Design review: a three-helix minibinder against a Streptomyces GPP34 family phosphoprotein

The target is a GPP34 family phosphoprotein from Streptomyces; the sequence used here may be only one domain of it.

Target sequence: MSEPRSSTSPRILGIYLNDHLAGATAGTQLARRTAREHRQAPFGGDLEDLAVQIMEDRQALLTVMADLEVPVRRYKVYGGWLGEKAGRLKPNGRLRRRSGLSTVLELESLRIGVEGKALLWHSLLAAAGEDPRLDPDRLTELLDRARRQRATLASLHETAATTMFSPGRTEPREAVVGT

The starting design is a 66-residue minibinder built from three helices joined by short loops.

Starting design: MTEEQKFYVGVLEYVLELAENSEEKDSPGNKALRKLARYLIELVKEGSEEAIMIAREAYGFIKENQ

Structure prediction before any mutation:
């Protein structure tokens, strides 16, 4: 009778997955906000679909963590959430103004997050050969979805950047909250 | 403070407490989160509608992710 094998150090795996969960939490909130802000744009439907998929992918990560018996570090989850919300405030507590640059930077941040998610799925898929708690068919599906999300974000970023740099455009009117 | 302000100060203090009790208390990310939580607490105490909205959403998020 053979026993199941666990090949990954619990401490290292816990740090890795929780850092990705913090990023996924911030990314989910950013995707929802970006979709809401562009509901009336021609690409608003694409952003809404992305926001739903990104939320579903965060839930998938939580399921993987449960299957691997990796506890959630709640302060990282809540920290990711709060950090995204607070980035919208000026020091006096009022909302920062948006500009065309805000859209470009938001799409860049989302794309970076999706790249990180793709690397996460790839790493877990590589580990699935040694850990039967990981479902390689599901991880492959998640990886393929992340690659499609990346392609969508790259296209939207090109459109947003082209609009920002069109002839007759001047400097961006407002930057994201600095530290 | 109103009862609403007191409640949401409590929600943000819960997040602050989680960060303070973490094994990673001295990490830069933990320190940044604690500064953020204290900043939002002061804004809620001052009656900032934006900070109260953020705290209300945080409460809903915490309930969903308990």

It sits on a target surface made mostly of the helical stretch R74 to A86 and the loop K90 to L95. Helix 1 of the binder places L18 against target Y78. The loop after it carries S22, which touches Y75, and E24, which reaches Y75 and K76. Helix 2 lays L33, L36 and L40 over G79, L82 and A86, while Y39 hydrogen-bonds to the backbone of K90 and P91. Helix 3 brings F61 into a pocket lined by T25, V77, Y78 and W81, with I54, E57 and A58 alongside near K85 and W81. The structures and the binding outcomes below are all computed, not measured, and could be wrong.

1. The first variant, S22L, changes the loop after helix 1. It is predicted to bind more weakly than the starting design, which stays the current lead. S22 rests against target Y75, whereas L22 has no confidently modelled position. A likely reason is that the bulkier, greasy leucine does not settle where a small polar serine fits.

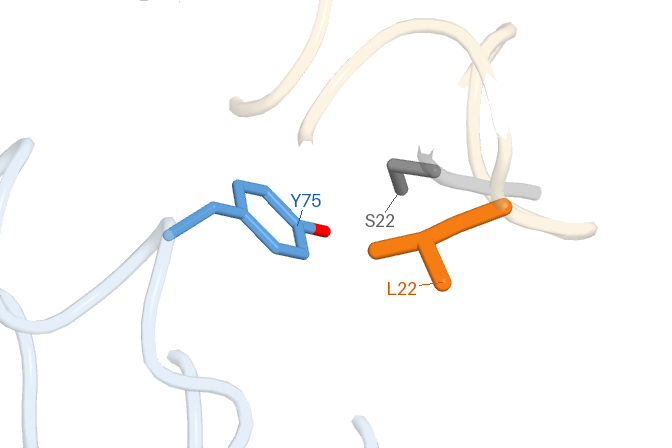
Close-up of S22L with target residue Y75; the old side chain is gray, the new one orange and the target blue. The close-ups each come from a single predicted structure, whose polar contacts are dashed; the text goes by what most predictions agree on, which may be fewer bonds.

2. A19L enlarges a small residue on helix 1. The variant is predicted to bind about as tightly as the current lead, and it is not carried forward. A19 only grazes target Y75; L19 grazes Y75, G79 and L82 without settling firmly on any of them. Elsewhere, binder Y14 gains a hydrogen bond to R74, while E57 loses its packing on W81. The extra bulk seems to find little firm surface to use.

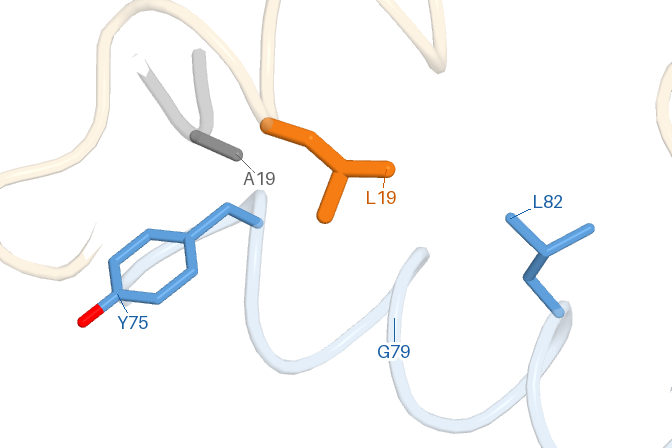
Close-up of A19L with target residues Y75, G79 and L82.

3. At L33, on helix 2, the substitution is L33Y. Predicted binding is about the same, so leucine stays. L33 packs on target G79; Y33 keeps that contact and adds Y75 and K76. The larger aromatic ring covers more of the target, yet the added contacts bring no predicted gain, and the model does not show why.

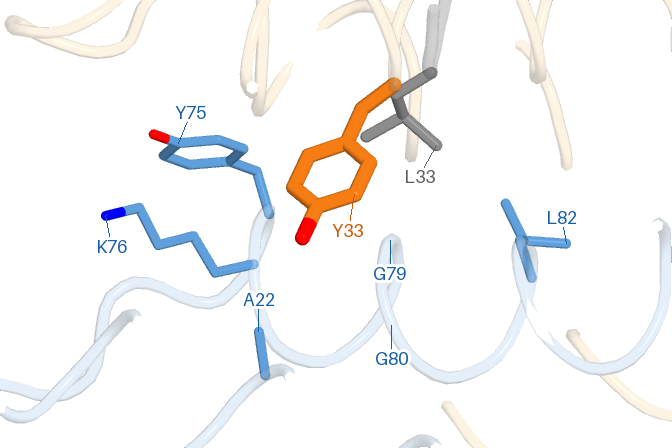
Close-up of L33Y with target residues A22, Y75, K76, G79, G80 and L82.

4. S48N falls in the loop between helices 2 and 3. This variant is predicted to bind more tightly than the starting design and becomes the current lead. S48 lies at the edge of target G93, and N48 hydrogen-bonds to the backbone there. Asparagine's longer polar side chain probably makes that reach possible. E50 also gains packing on L89.

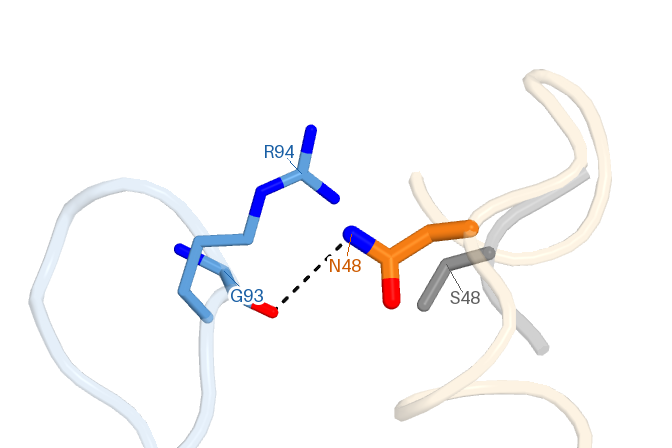
Close-up of S48N with target residues G93 and R94.

5. A19G returns to helix 1, this time removing a side chain. It is predicted to bind more weakly, and the current lead keeps A19. In that lead A19 packs on target Y75, but G19 hardly meets it. Glycine has no side chain to offer the tyrosine ring, which may account for the loss. Together with A19L, this suggests that alanine is already a suitable size here.

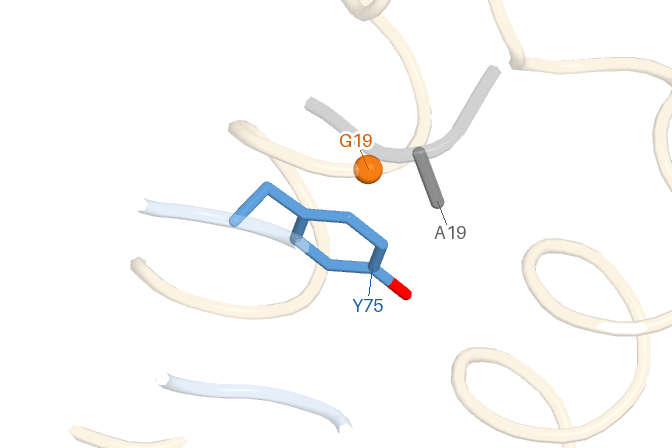
Close-up of A19G with target residue Y75.

6. The next variant combines L33Y/L40F on helix 2 with I62L on helix 3. The combination is predicted to bind more weakly and is set aside. In the current lead, L33 packs on target Y75 and G79, L40 on L82, and I62 on Y78; none of the three replacements has a confidently modelled position. Since L33Y alone makes little predicted difference, suspicion shifts to the other two substitutions or to the combination, but nothing here separates them.

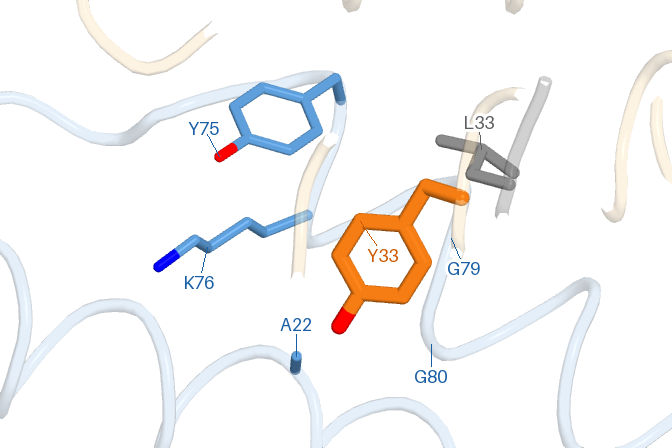
Close-up of L33Y from this combination, with target residues A22, Y75, K76, G79 and G80.

7. A58L enlarges a residue in the middle of helix 3. The variant is predicted to bind far more tightly and replaces the current lead. A58 packs on target W81, while L58 covers both W81 and L82. The larger hydrophobic side chain plausibly buries more of this greasy patch. The gain comes despite lost contacts elsewhere, including the hydrogen bond from E24 to Y75, and Y39 now also hydrogen-bonds to the backbone of G93.

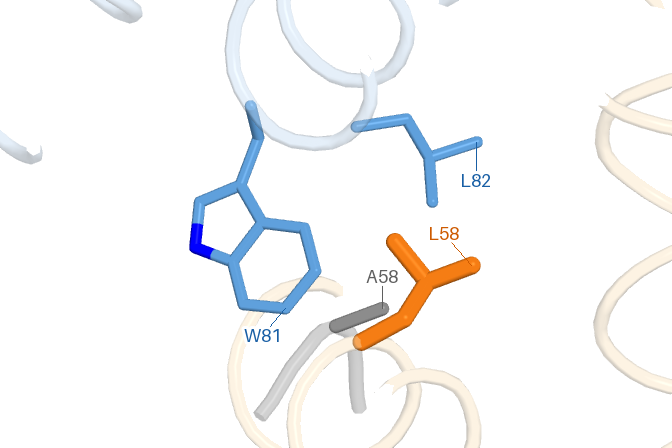
Close-up of A58L with target residues W81 and L82.

8. E50K reverses the charge at the start of helix 3. Predicted binding is weaker, so glutamate remains. Both E50 and K50 pack on target L95, and the variant even shows a salt bridge from E57 to K85, so the contacts alone do not explain the result. One possible reason is charge: lysine is placed near a target stretch that already contains K90 and R94.

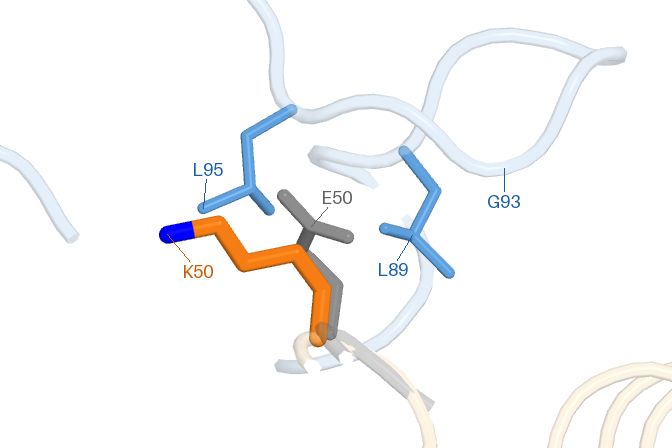
Close-up of E50K with target residues L89, G93 and L95.

9. L36V trims a side chain on helix 2. It is predicted to bind more weakly than the current lead, which is unchanged. L36 packs on target L82 and A86, but V36 loses L82 and only brushes A86. Valine is shorter, and that probably leaves part of this hydrophobic surface uncovered.

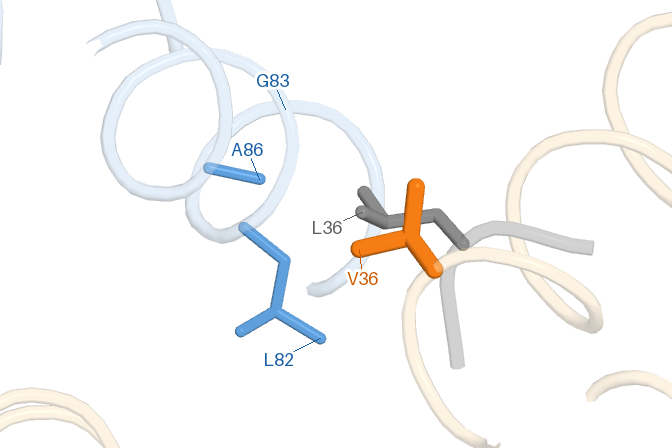
Close-up of L36V with target residues L82, G83 and A86.

10. E23R/E24R/I62L puts two positive charges in the loop after helix 1 and alters helix 3. The variant is predicted to bind far more weakly and is dropped. E24 forms a salt bridge with target K76, despite lying near the like-charged D19; R24 loses that bridge and comes close to R11. R23 has no steady contact, and L62 still packs on Y78 as I62 does. Charge repulsion in the loop is a reasonable suspect, though the three substitutions are not tested apart.

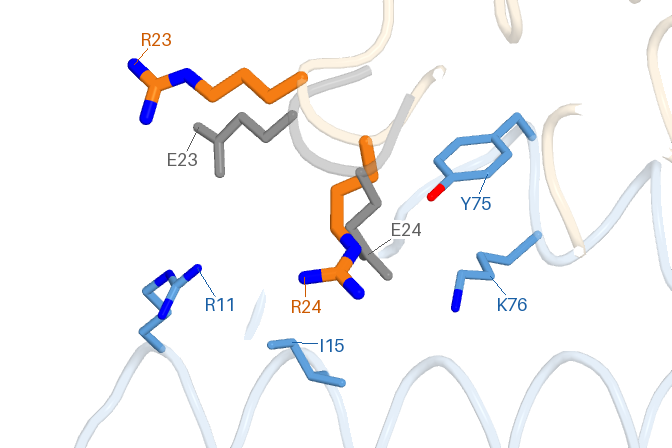
Close-up of E24R and E23R with target residues R11, I15, Y75 and K76.

11. V15L/Y39F/L58A touches all three helices. It is predicted to bind far more weakly, and none of it is kept. L15 packs on target Y78 just as V15 does. F39 keeps packing on P91 but loses the hydrogen bonds to the backbone of P91 and G93, since phenylalanine has no hydroxyl. A58 gives up L82 and keeps W81. Because A58L alone brings a large predicted gain, its reversal probably contributes; the share owed to Y39F remains unknown.

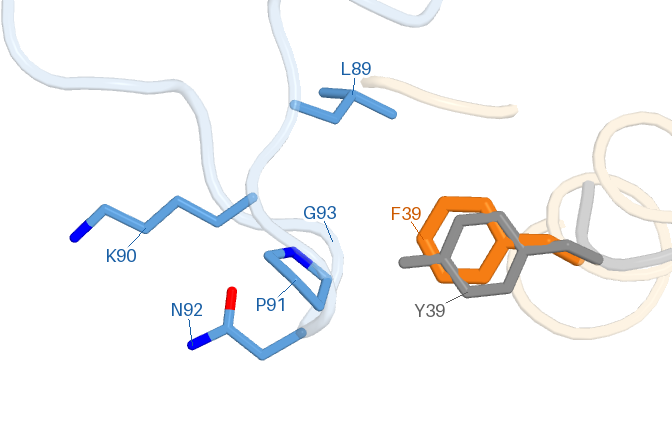
Close-up of Y39F with target residues L89, K90, P91, N92 and G93.

12. V15E/L36I/F61M also changes one residue on each helix. This variant is predicted to bind far more weakly, leaving the current lead in place. E15 swaps packing on target Y78 for a salt bridge with R74. I36 stays on L82 but trades A86 for G83, and M61 loses V77 while keeping Y78 and W81 and adding Q29. The new salt bridge evidently does not compensate for the combined changes; loss of the aromatic ring at F61 may matter, but no single substitution can be blamed.

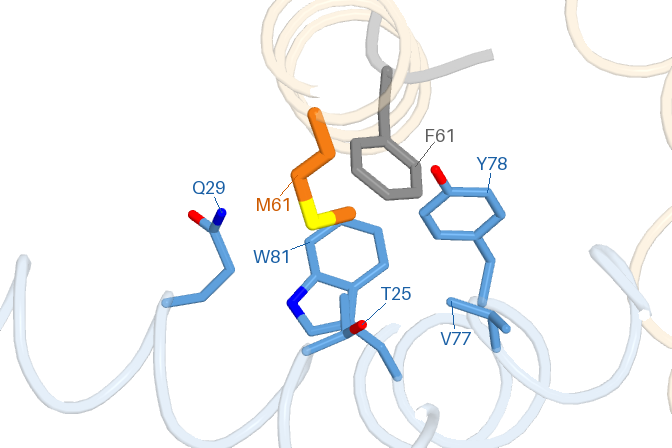
Close-up of F61M with target residues T25, Q29, V77, Y78 and W81.

13. E57S shortens a charged side chain on helix 3. The variant is predicted to bind about as tightly, and E57 is retained. In this comparison both E57 and S57 pack on target W81, and neither shows a salt bridge with K85. That shared contact fits the lack of a clear difference.

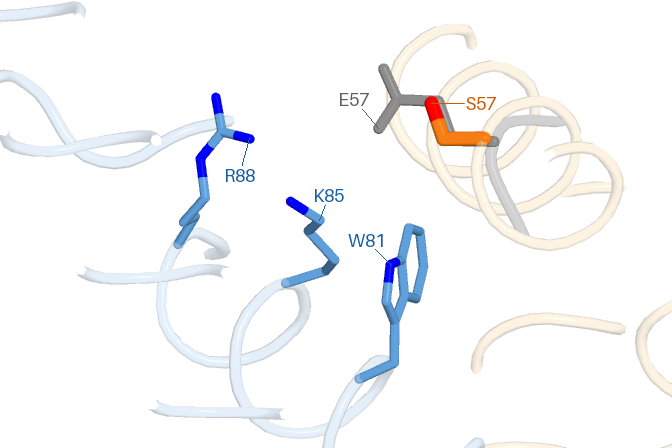
Close-up of E57S with target residues W81, K85 and R88.

14. E17S/N48D/L58A joins a helix 1 substitution to changes at two positions already tested. It is predicted to bind far more weakly and is not adopted. Neither E17 nor S17 has a steady target contact. D48 loses the hydrogen bond that N48 makes to the backbone of target G93, and A58 again loses L82. The smaller side chain at 58 is a likely contributor, given the effect of A58L alone, but N48D may share in the loss.

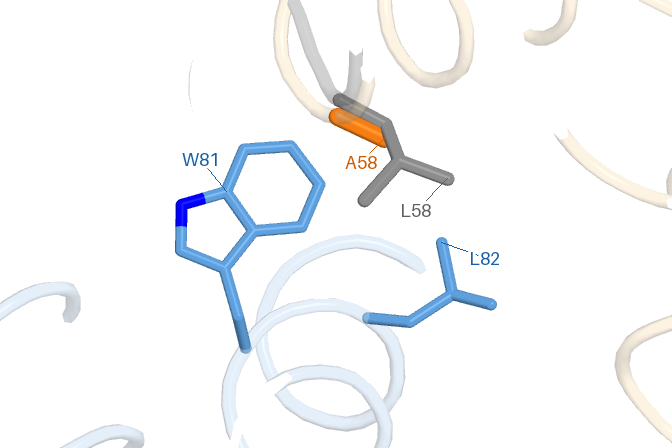
Close-up of L58A with target residues W81 and L82.

15. L12Y/E23D/Q66P alters helix 1, the following loop and the C-terminal end. Together these substitutions are predicted to bind more tightly, and all three enter the new current lead. Y12 packs on target L82, where L12 has no steady contact. D23 forms salt bridges with R11 and R73, while E23 only skirts R11. P66, like Q66, lies at the margin of R74 and Y78. Opposite charges meeting in the loop may help, but the gain cannot be assigned to one change.

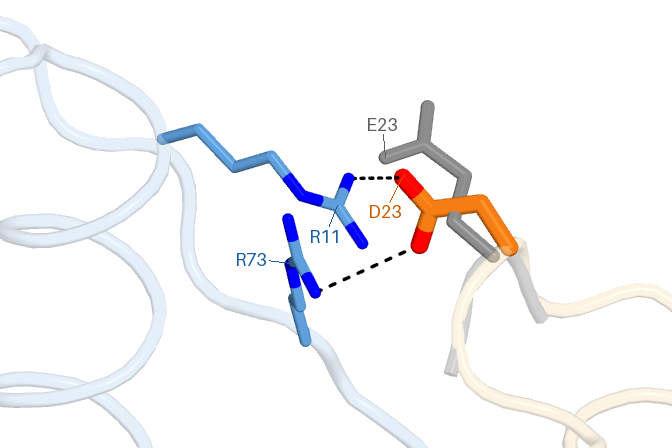
Close-up of E23D with target residues R11 and R73.

16. N21D adds a negative charge at the end of helix 1. It is predicted to bind about as tightly as the current lead, and N21 stays. Neither N21 nor D21 has a steady target contact, which is consistent with the small effect.

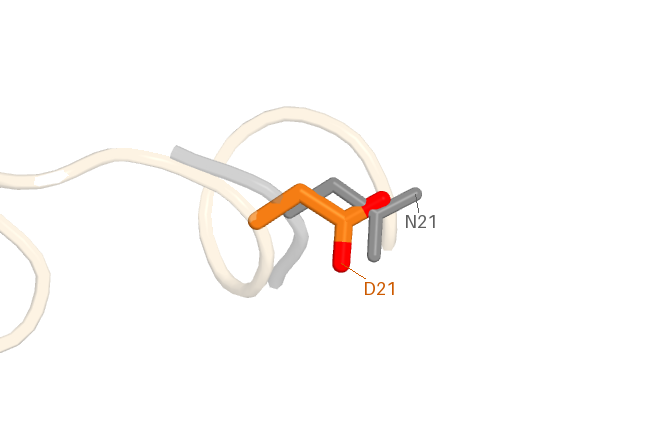
Close-up of N21D, where no target residue is close enough to be drawn.

The best design is therefore the current lead from L12Y/E23D/Q66P, which also carries S48N and A58L. It is predicted to bind far more tightly than the starting design.

Final design: MTEEQKFYVGVYEYVLELAENSDEKDSPGNKALRKLARYLIELVKEGNEEAIMIARELYGFIKENP

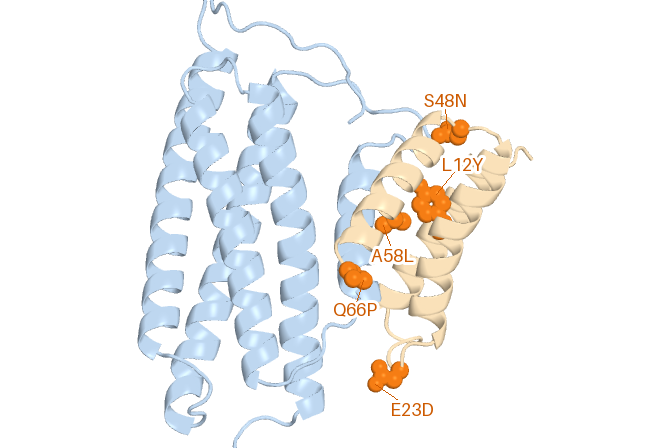
The whole final complex, with the target pale blue, the binder pale orange and the side chains that differ from the start shown as orange spheres.

What this target wants from a binder is, first, a hydrophobic face for Y78, W81, L82 and A86. The predictions favor leucine at 58 over alanine, and leucine at 36 over the shorter valine. F61 and I62 fill the same surface in the final model; their replacements fail only in combinations, so keeping them is prudent rather than proven. At 19, alanine is enough: glycine is predicted to be worse and leucine no better. At 33, tyrosine alone is tolerated but offers no predicted advantage.

The second need is polar reach toward the loop from K90 to G93. Asparagine at 48 is favored over serine, and the hydroxyl of Y39 is worth keeping, although its loss is seen only alongside other changes. The third is negative charge facing R11, R73 and K76, supplied by D23 and E24. Arginines there look risky, as does lysine at 50, while leucine at 22 is best avoided. Substitutions at 21 and 57 make little predicted difference, so effort is better spent on the positions above.